Q: A tryptophan on a short helix stands out at this site on chromosomal protein MC1, with prolines and leucines nearby. The binder is a nanobody, and both chains are numbered sequentially, without an antibody scheme.

The target is: MATASGKKNFVLLKGNNDTPHVFSSRQPRGAALKAANKGHTNIRLRERGTNRVHVFTGKRERVSLPNNAPSWLAGKNNDGKVWKAVVSKKGVERL

The starting nanobody is: QVQLVESGGGLVQPGRSLRLSCAASGYISSDNIMAWYRQAPGKQRELVASIFNELITGYADSVKGRFTISRDNGKNTVYLQMNSLKPEDTAVYYCNVYGKNYWGQGTQVTVSS

Computed backbone of the complex, before any changes:
């Protein structure tokens, strides 16, 4: 059971080596979505403090928000477009 | 015909946490915006939090930093994690598809000593 905050840190790997990219999320899928949102497609995430690696594929595309969307959802440009990220779980590996 | 069922409310002391769930029956596109609203006695219903996709979120100023909306498209479910609850958060909480009128019965949250 995660704590009340529930977040863990996941390190994006290149091969079996840590990169500087760290994503915080309650679940590996949430971290993978953040990685995909940054443009990563081969997503290998090591749960920090462990040797467990969560493997996903990912993609992203630029999409328009629905009409009349709350203004607080718009991106920094306030142009009504945001990244839509999609991931697919491939498995879990150990280093 | 989408039906939305809220759950997870209760009576809690100030400073405690609750996690609300919203289960949908029927199809809701991942491209819809899902939202949580609340209505305190004698007040109008207000938008509290919204989410597009699983990552794009926004919050009312009164709950920013304390509440977190999340969405599991695989389970057709939306959640509201409410931390550091205050008496001012006392209300009936509703989920809905933003811009639609699929109001359910809501779930009561009461924050009192």
């Amino acid at each position: 059971m995660a704590t009340a905050s529930g977040k863990k840190n996941f390190v994006l790997l290149k091969g079996n080596n840590d990169t500087p990219h760290v994503f915080s999320s309650r679940q590996p899928r949430g971290a993978a979505l953040k990685a995909a949102n940054k443009g990563h497609t081969n997503i290998r995430l090591r749960e920090r403090g462990t040797n467990r690696v969560h493997v996903f594929t990912g993609k992203r595309e630029r999409v328009s928000l629905p009409n009349n969307a709350p203004s607080w959802l718009a991106g920094k440009n306030n142009d009504g477009k945001v990244w839509k990220a999609v991931v697919s779980k491939k498995g879990v590996e150990r280093l | 015909q989408v039906q939305l069922v809220e759950s997870g409310g209760g009576l809690v002391q100030p400073g405690r946490s609750l996690r609300l769930s919203c289960a949908a029956s029927g199809y809701i596109s991942s491209d819809n915006i899902m939202a949580w609203y609340r209505q305190a006695p004698g007040k109008q219903r207000e938008l509290v939090a919204s989410i597009f996709n699983e990552l794009i979120t926004g919050y009312a100023d009164s709950v920013k930093g304390r509440f977190t909306i999340s969405r599991d498209n695989g389970k057709n479910t939306v959640y509201l994690q409410m931390n550091s609850l205050k008496p001012e958060d006392t209300a009936v909480y509703y989920c809905n598809v933003y811009g639609k009128n699929y109001w359910g019965q809501g779930t009561q949250v009461t924050v009192s000593s």

How do they meet?

A: Every structure and every shift in binding here is computed, not measured. That tryptophan, the target's W72, touches the binder's L47, S50 and A60. The binder's I33, F52 and I56 cover a hydrophobic patch that includes target P66, L73 and V82, while its D31 and E54 form salt bridges with target K84 and R29. Each step mutates the baseline, the best design so far, and is compared with it.

Q: Is F52Y, in CDR2, a predicted gain or loss for binding?

A: Seemingly neither, so the baseline stays. Tyrosine keeps phenylalanine's contacts with target L65, P66 and V82 but leaves V63, and the binder's Y98 loses its hydrogen bond to the backbone of target N68. The shared ring probably does the useful work.

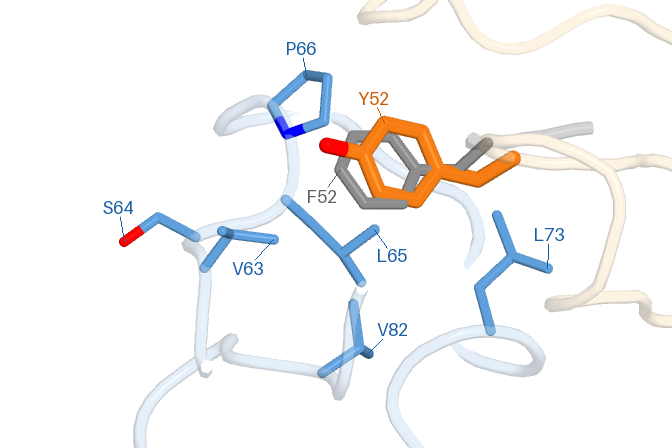
F52Y beside target V63, L65, P66 and V82, with the old side chain gray, the new one orange and target residues blue. The close-ups each come from a single predicted structure, whose polar contacts are dashed; a bond that most other predictions lack is treated as absent in the text.

Q: Is it true that S50N/F52V is predicted to bind more poorly?

A: Yes, far more poorly. No reliable binding arrangement emerges, so new contacts cannot be read. The pair removes both the serine that hydrogen-bonds to target W72 and the ring on the hydrophobic patch, and either could be responsible.

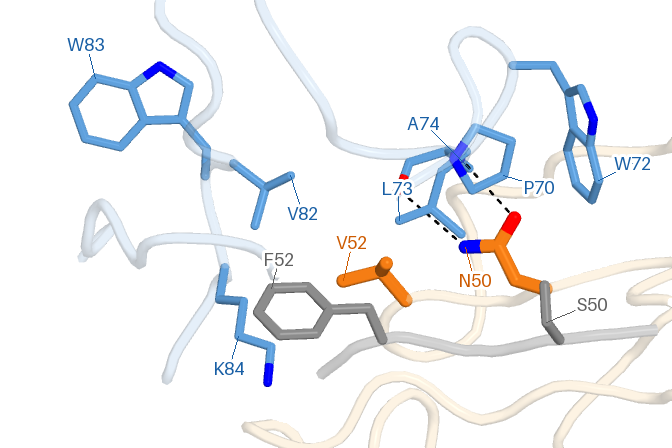
S50N/F52V with target P70, W72, L73 and V82.

Q: Judge D31Y/Y59H: does predicted binding drop?

A: No, it climbs, and this becomes the baseline. In CDR1, D31's salt bridge with target K84 gives way to a tyrosine that lies against V63 and K84 and hydrogen-bonds to E61. The binder's F52 also reaches K84. Position 59 only grazes target W72 before and after, so Y31 is the likelier source of the gain, though the mutations are not separated.

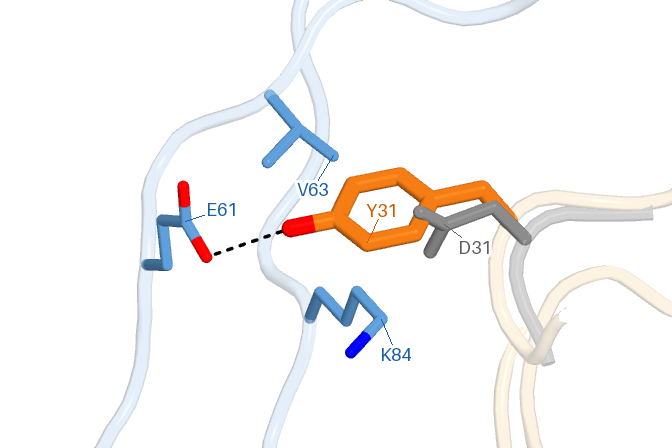
D31Y with target E61, V63 and K84.

Q: Does S30D, in CDR1, make a better binder in the model?

A: No, a poorer one. Aspartate replaces serine's hydrogen bond to target K84 with a salt bridge, which looks attractive. But the binder's F52 loses K84, and its N53 loses a hydrogen bond to the backbone of target A85. The new charge pair may not repay the disturbance around it.

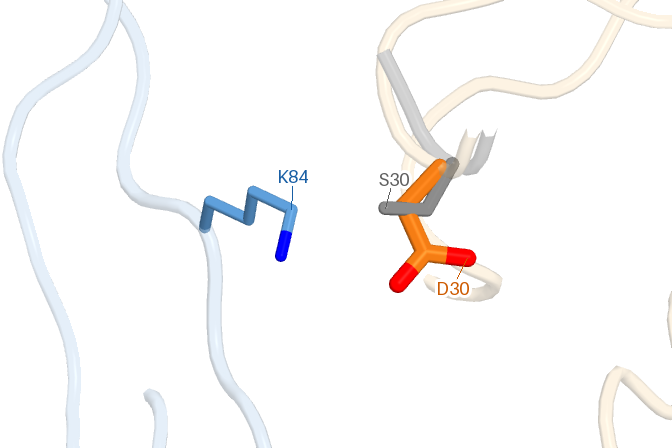
S30D next to target K84.

Q: Would you keep S50T/L55K or drop it?

A: Drop it; predicted binding suffers badly, and the binder cannot be placed with confidence. Threonine keeps a hydroxyl but adds a methyl beside target W72. Lysine puts a positive charge where leucine rested against target L33, K34 and N37. Crowding and repulsion are both plausible causes.

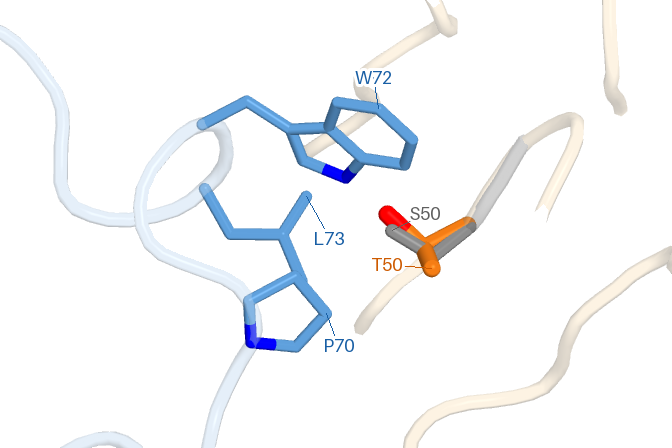
S50T, laid onto the earlier design's pose, with target P70, W72 and L73.

Q: Should Y31F/S50P bind worse than the baseline?

A: Yes, it is expected to bind much worse. F31 touches target V63 but loses tyrosine's hold on E61 and K84. P50 meets target P70, W72 and L73 but cannot hydrogen-bond to W72. The binder's N53 also lets go of target A85. With both hydroxyls gone, the blame cannot be divided.

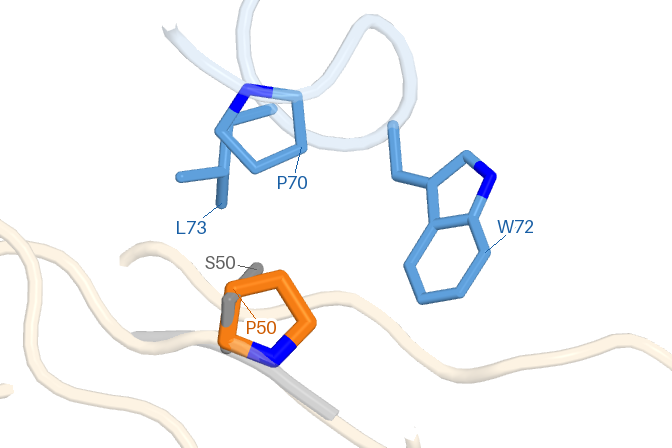
S50P with target P70, W72 and L73, the old binder laid onto the new pose.

Q: Is H59S a gain or a loss in the prediction?

A: Seemingly a wash, and H59 stays. Serine, like histidine, only brushes target W72, which suggests that this CDR2 position contributes little to the interface.

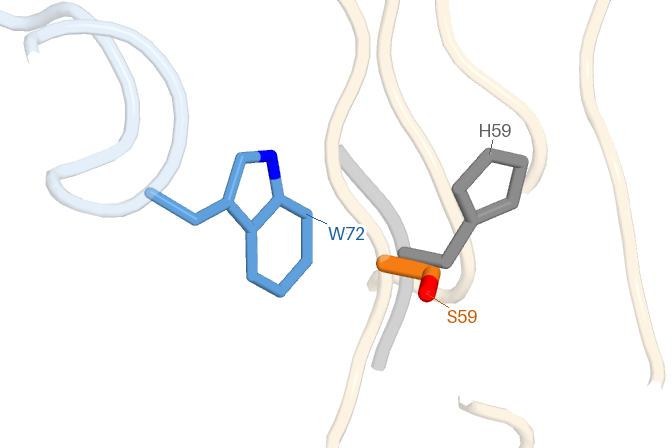
H59S near target W72.

Q: Is S30Q/F52L expected to bind more poorly?

A: Yes, by a wide margin, with no trustworthy model of the complex. S30 had hydrogen-bonded to target K84, and F52 had covered V63, L65, V82 and K84. Leucine is hydrophobic but lacks the broad, flat ring, though the longer glutamine could also be at fault.

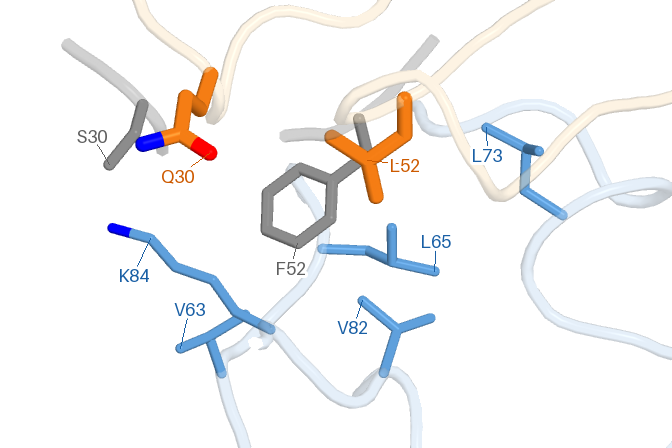
S30Q/F52L with target V63, L65, V82 and K84.

Q: Judge F52M: does binding drop in the model?

A: Yes, steeply, and the binder's position becomes uncertain. This mutation stands alone, so flexible methionine apparently cannot replace the ring against target V63, L65 and V82. Since tyrosine is tolerated, position 52 seems to need an aromatic shape as well as hydrophobicity.

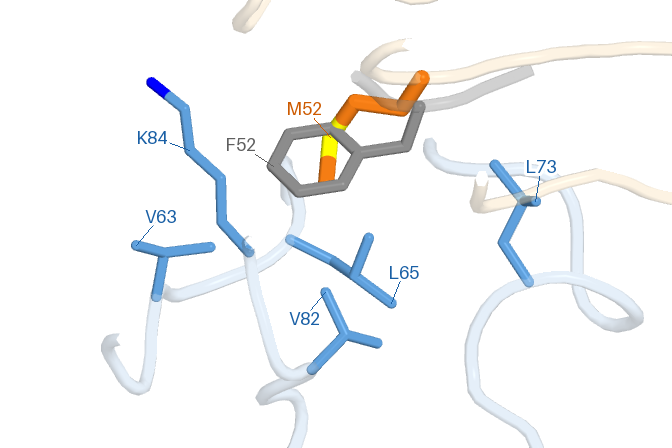
F52M among target V63, L65, L73, V82 and K84.

Q: Is S50M/H59V predicted to be the better binder?

A: No, a far poorer one. Methionine touches target P70 and W72 without serine's hydrogen bond. The binder's A60 loses target W72, and its I33 loses target A69, as though the longer side chain nudges the helix away. V59 remains peripheral, so suspicion falls mainly on position 50.

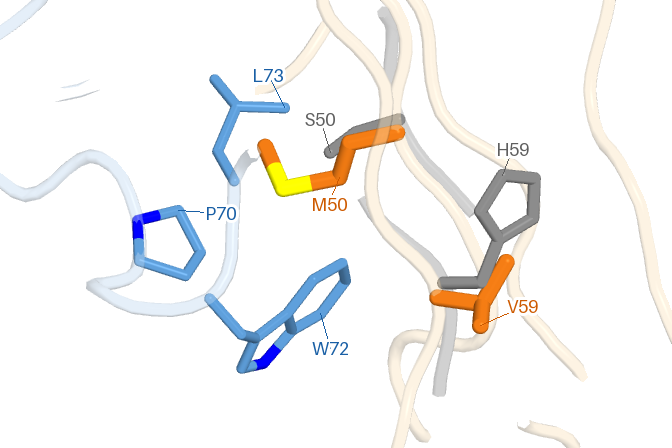
S50M/H59V with target P70, W72 and L73.

Q: Keep or drop Y31F/G58V?

A: Drop it; computed binding falls sharply, and no dependable arrangement appears. Y31 loses the hydroxyl that reached target E61. Valine adds bulk in CDR2 where glycine skimmed target W72 and L73, and it may also strain the backbone. Either mutation could account for the loss.

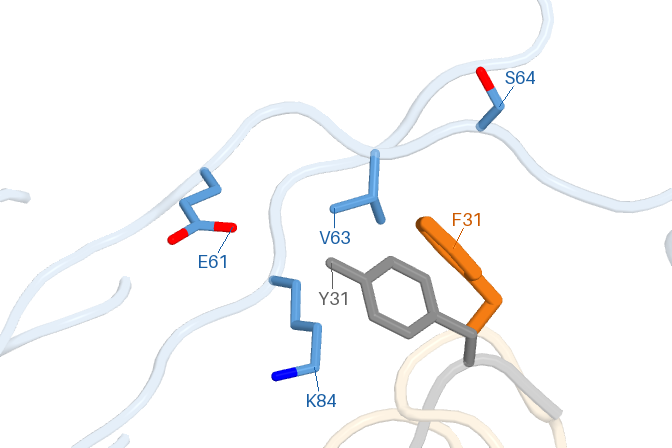
Y31F with target E61, V63, S64 and K84.

Q: Should S50V bind worse?

A: Yes, the prediction is worse than the baseline. Valine contacts target P70, W72 and L73, but the hydrogen bond to W72 disappears, as does that residue's contact with the binder's A60. Extra hydrophobic surface seems a poor trade for a small polar group beside the indole.

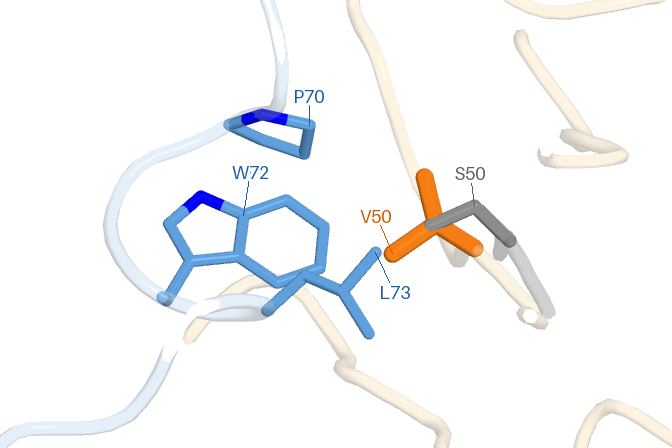
S50V against target P70, W72 and L73.

Q: Is Y31F/I56L a predicted gain or loss?

A: Seemingly a loss. L56 meets target L73 and V82 just as isoleucine does. F31 keeps target V63 and K84 but cannot hydrogen-bond to E61, while the binder's F52 loses target K84 and its N53 loses target A85. The contacts point toward position 31 without isolating it.

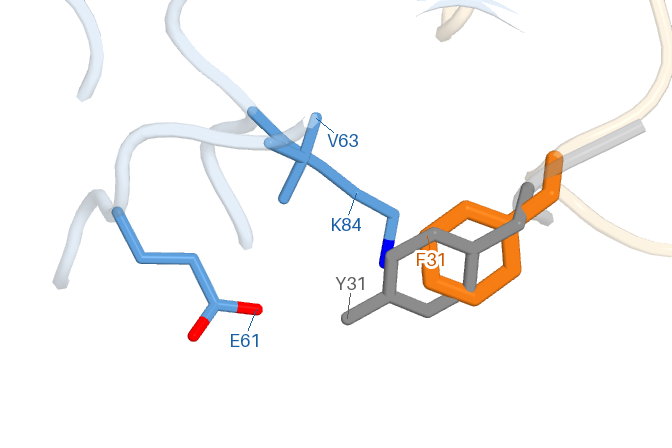
Y31F with target E61, V63 and K84.

Q: Is it true that I33T, in CDR1, binds more poorly in the model?

A: Yes, drastically, and the complex has no convincing geometry. Isoleucine had nestled against target P66, A69 and L73. Threonine is similarly branched but smaller and polar, so it probably covers this nonpolar surface poorly.

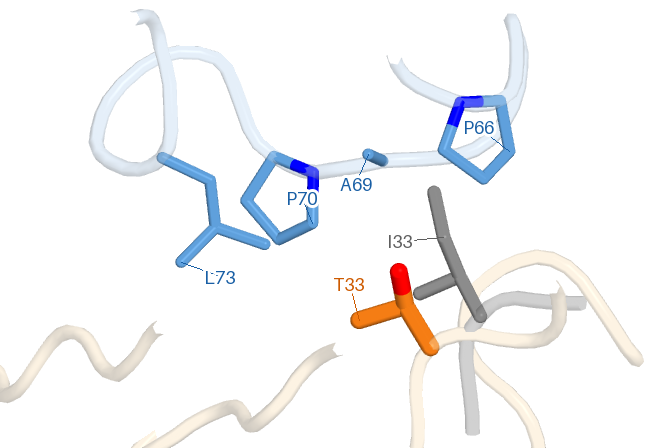
I33T with target P66, A69, P70 and L73.

Q: Judge Y31F alone: does predicted binding drop?

A: Yes, heavily. The ring stays on target V63 but loses E61 and K84, and the binder's N53 shifts its hydrogen bond from the backbone of target A85 to that of W83. Only a hydroxyl is removed, so it probably anchors the ring. The contacts do not clearly explain why the loss is milder alongside I56L.

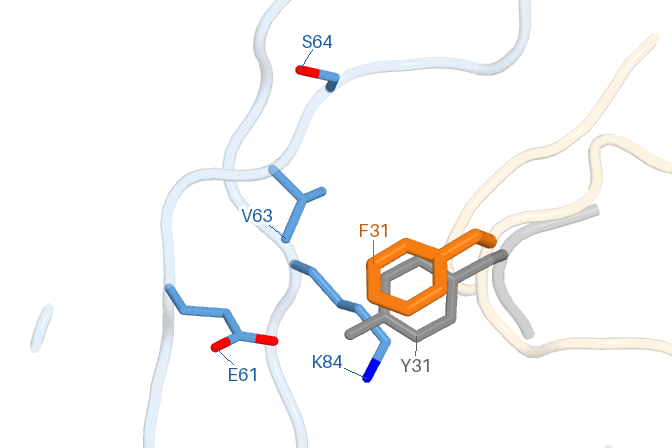
Y31F with target E61, V63, S64 and K84.

Q: Does N53L, in CDR2, give a better binder?

A: Yes, it is predicted to be better, and it becomes the baseline. Leucine gives up the hydrogen bond to target A85 but stays against K84, whose long hydrocarbon stem may suit it. The binder's Y31 now hydrogen-bonds to K84 in place of S30, its framework N73 reaches target R29, and its F52 leaves target V63 and K84. Losing the A85 bond is therefore unlikely to explain the earlier setbacks by itself.

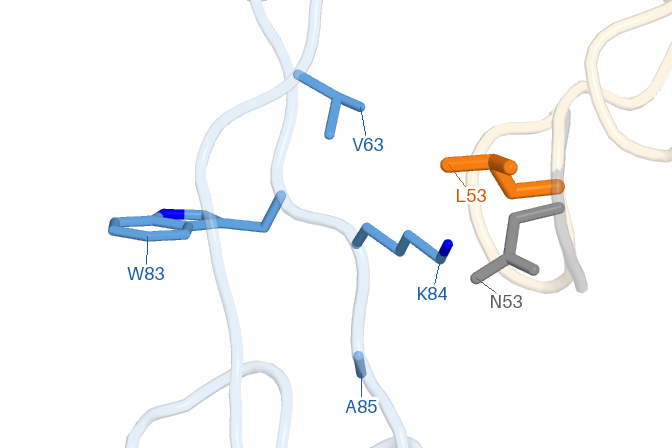
N53L with target V63, W83, K84 and A85.

Q: Would you keep E54R or drop it?

A: Drop it; modelled binding suffers. Both side chains touch target L33, but glutamate's salt bridge with target R29 becomes a close approach of positive charges. Repulsion is the likely cause, and a new contact between the binder's Y98 and target A69 does not offset it.

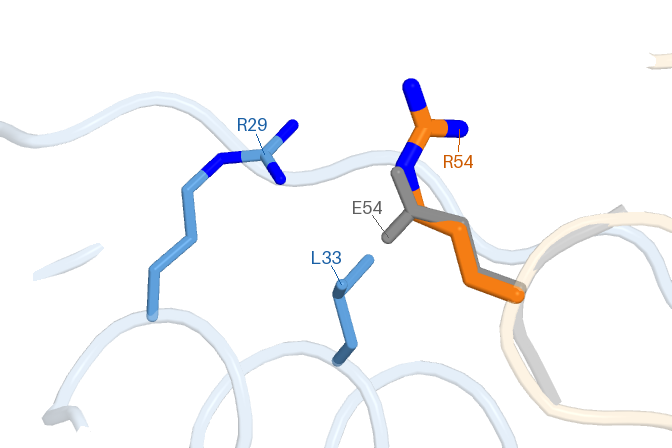
E54R beside target R29 and L33.

Q: Should I33F/G58W bind worse than the baseline?

A: Yes, worse by the prediction. F33 trades target A69 for W72, and W58 also presses on that tryptophan. The binder gains contacts elsewhere, including a salt bridge from its D72 to target R29. But its L47 loses target W72, S50 loses its hydrogen bond there, and Y31 loses its bond to target K84. Together, the large rings seem to upset the fit.

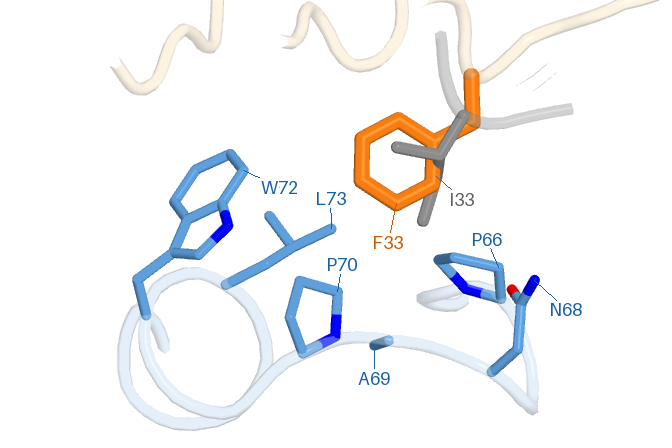
I33F with target P66, A69, P70, W72 and L73.

Q: Is S50N on its own a computed gain or loss?

A: Seemingly a loss. Asparagine touches target L73 but gives up both the packing and the hydrogen bond with W72. Polarity alone appears insufficient; serine's short reach probably matters too.

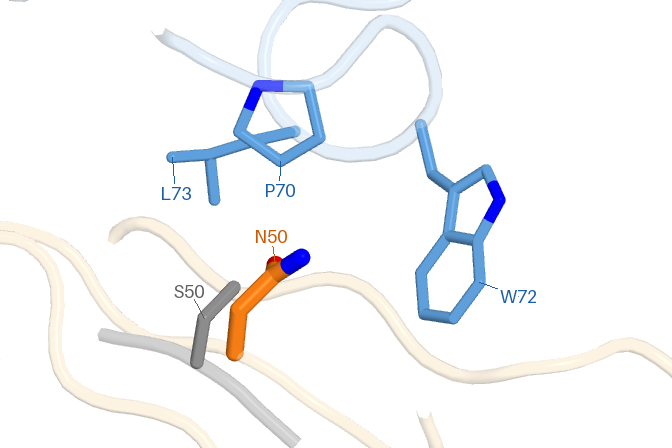
S50N with target P70, W72 and L73.

Q: Which design comes out best overall?

A: The one carrying D31Y/N53L/Y59H. It is predicted to bind far better than the start, although its modelled interface is only moderately certain.

Its sequence is: QVQLVESGGGLVQPGRSLRLSCAASGYISSYNIMAWYRQAPGKQRELVASIFLELITGHADSVKGRFTISRDNGKNTVYLQMNSLKPEDTAVYYCNVYGKNYWGQGTQVTVSS

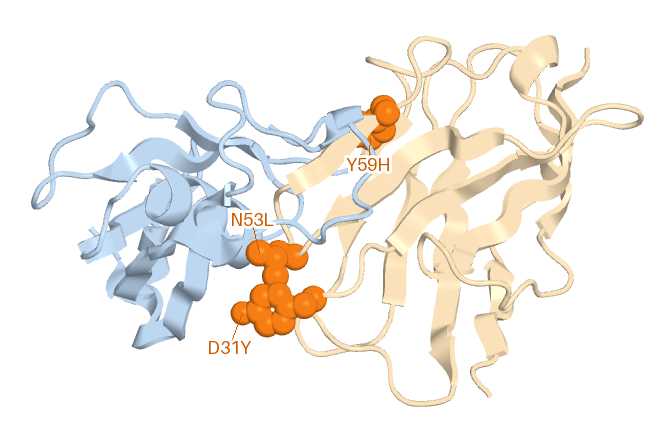
The whole final complex, with the target pale blue, the binder pale orange and side chains that differ from the start as orange spheres.

Q: What does this target want from a binder?

A: The predictions favor a snug hydrophobic fit with well-placed polar anchors. Target W72 prefers a small serine at binder position 50, with L47 and A60 alongside. The patch around target L65, P66, L73 and V82 favors an aromatic ring at 52 and isoleucine at 33, supported by I56. Target K84 is best served by tyrosine at 31, hydroxyl included, and leucine at 53. Target R29 favors glutamate at 54, next to L55 on the same helix. Position 59 seems permissive.

The predictions argue against larger side chains at 50, a nonaromatic residue at 52, threonine at 33, phenylalanine at 31 and a positive charge facing target R29. They also disfavor pairing bulky rings at 33 and 58, and aspartate at 30 despite its salt bridge. A new contact seems worth little here if it unsettles the surrounding fit.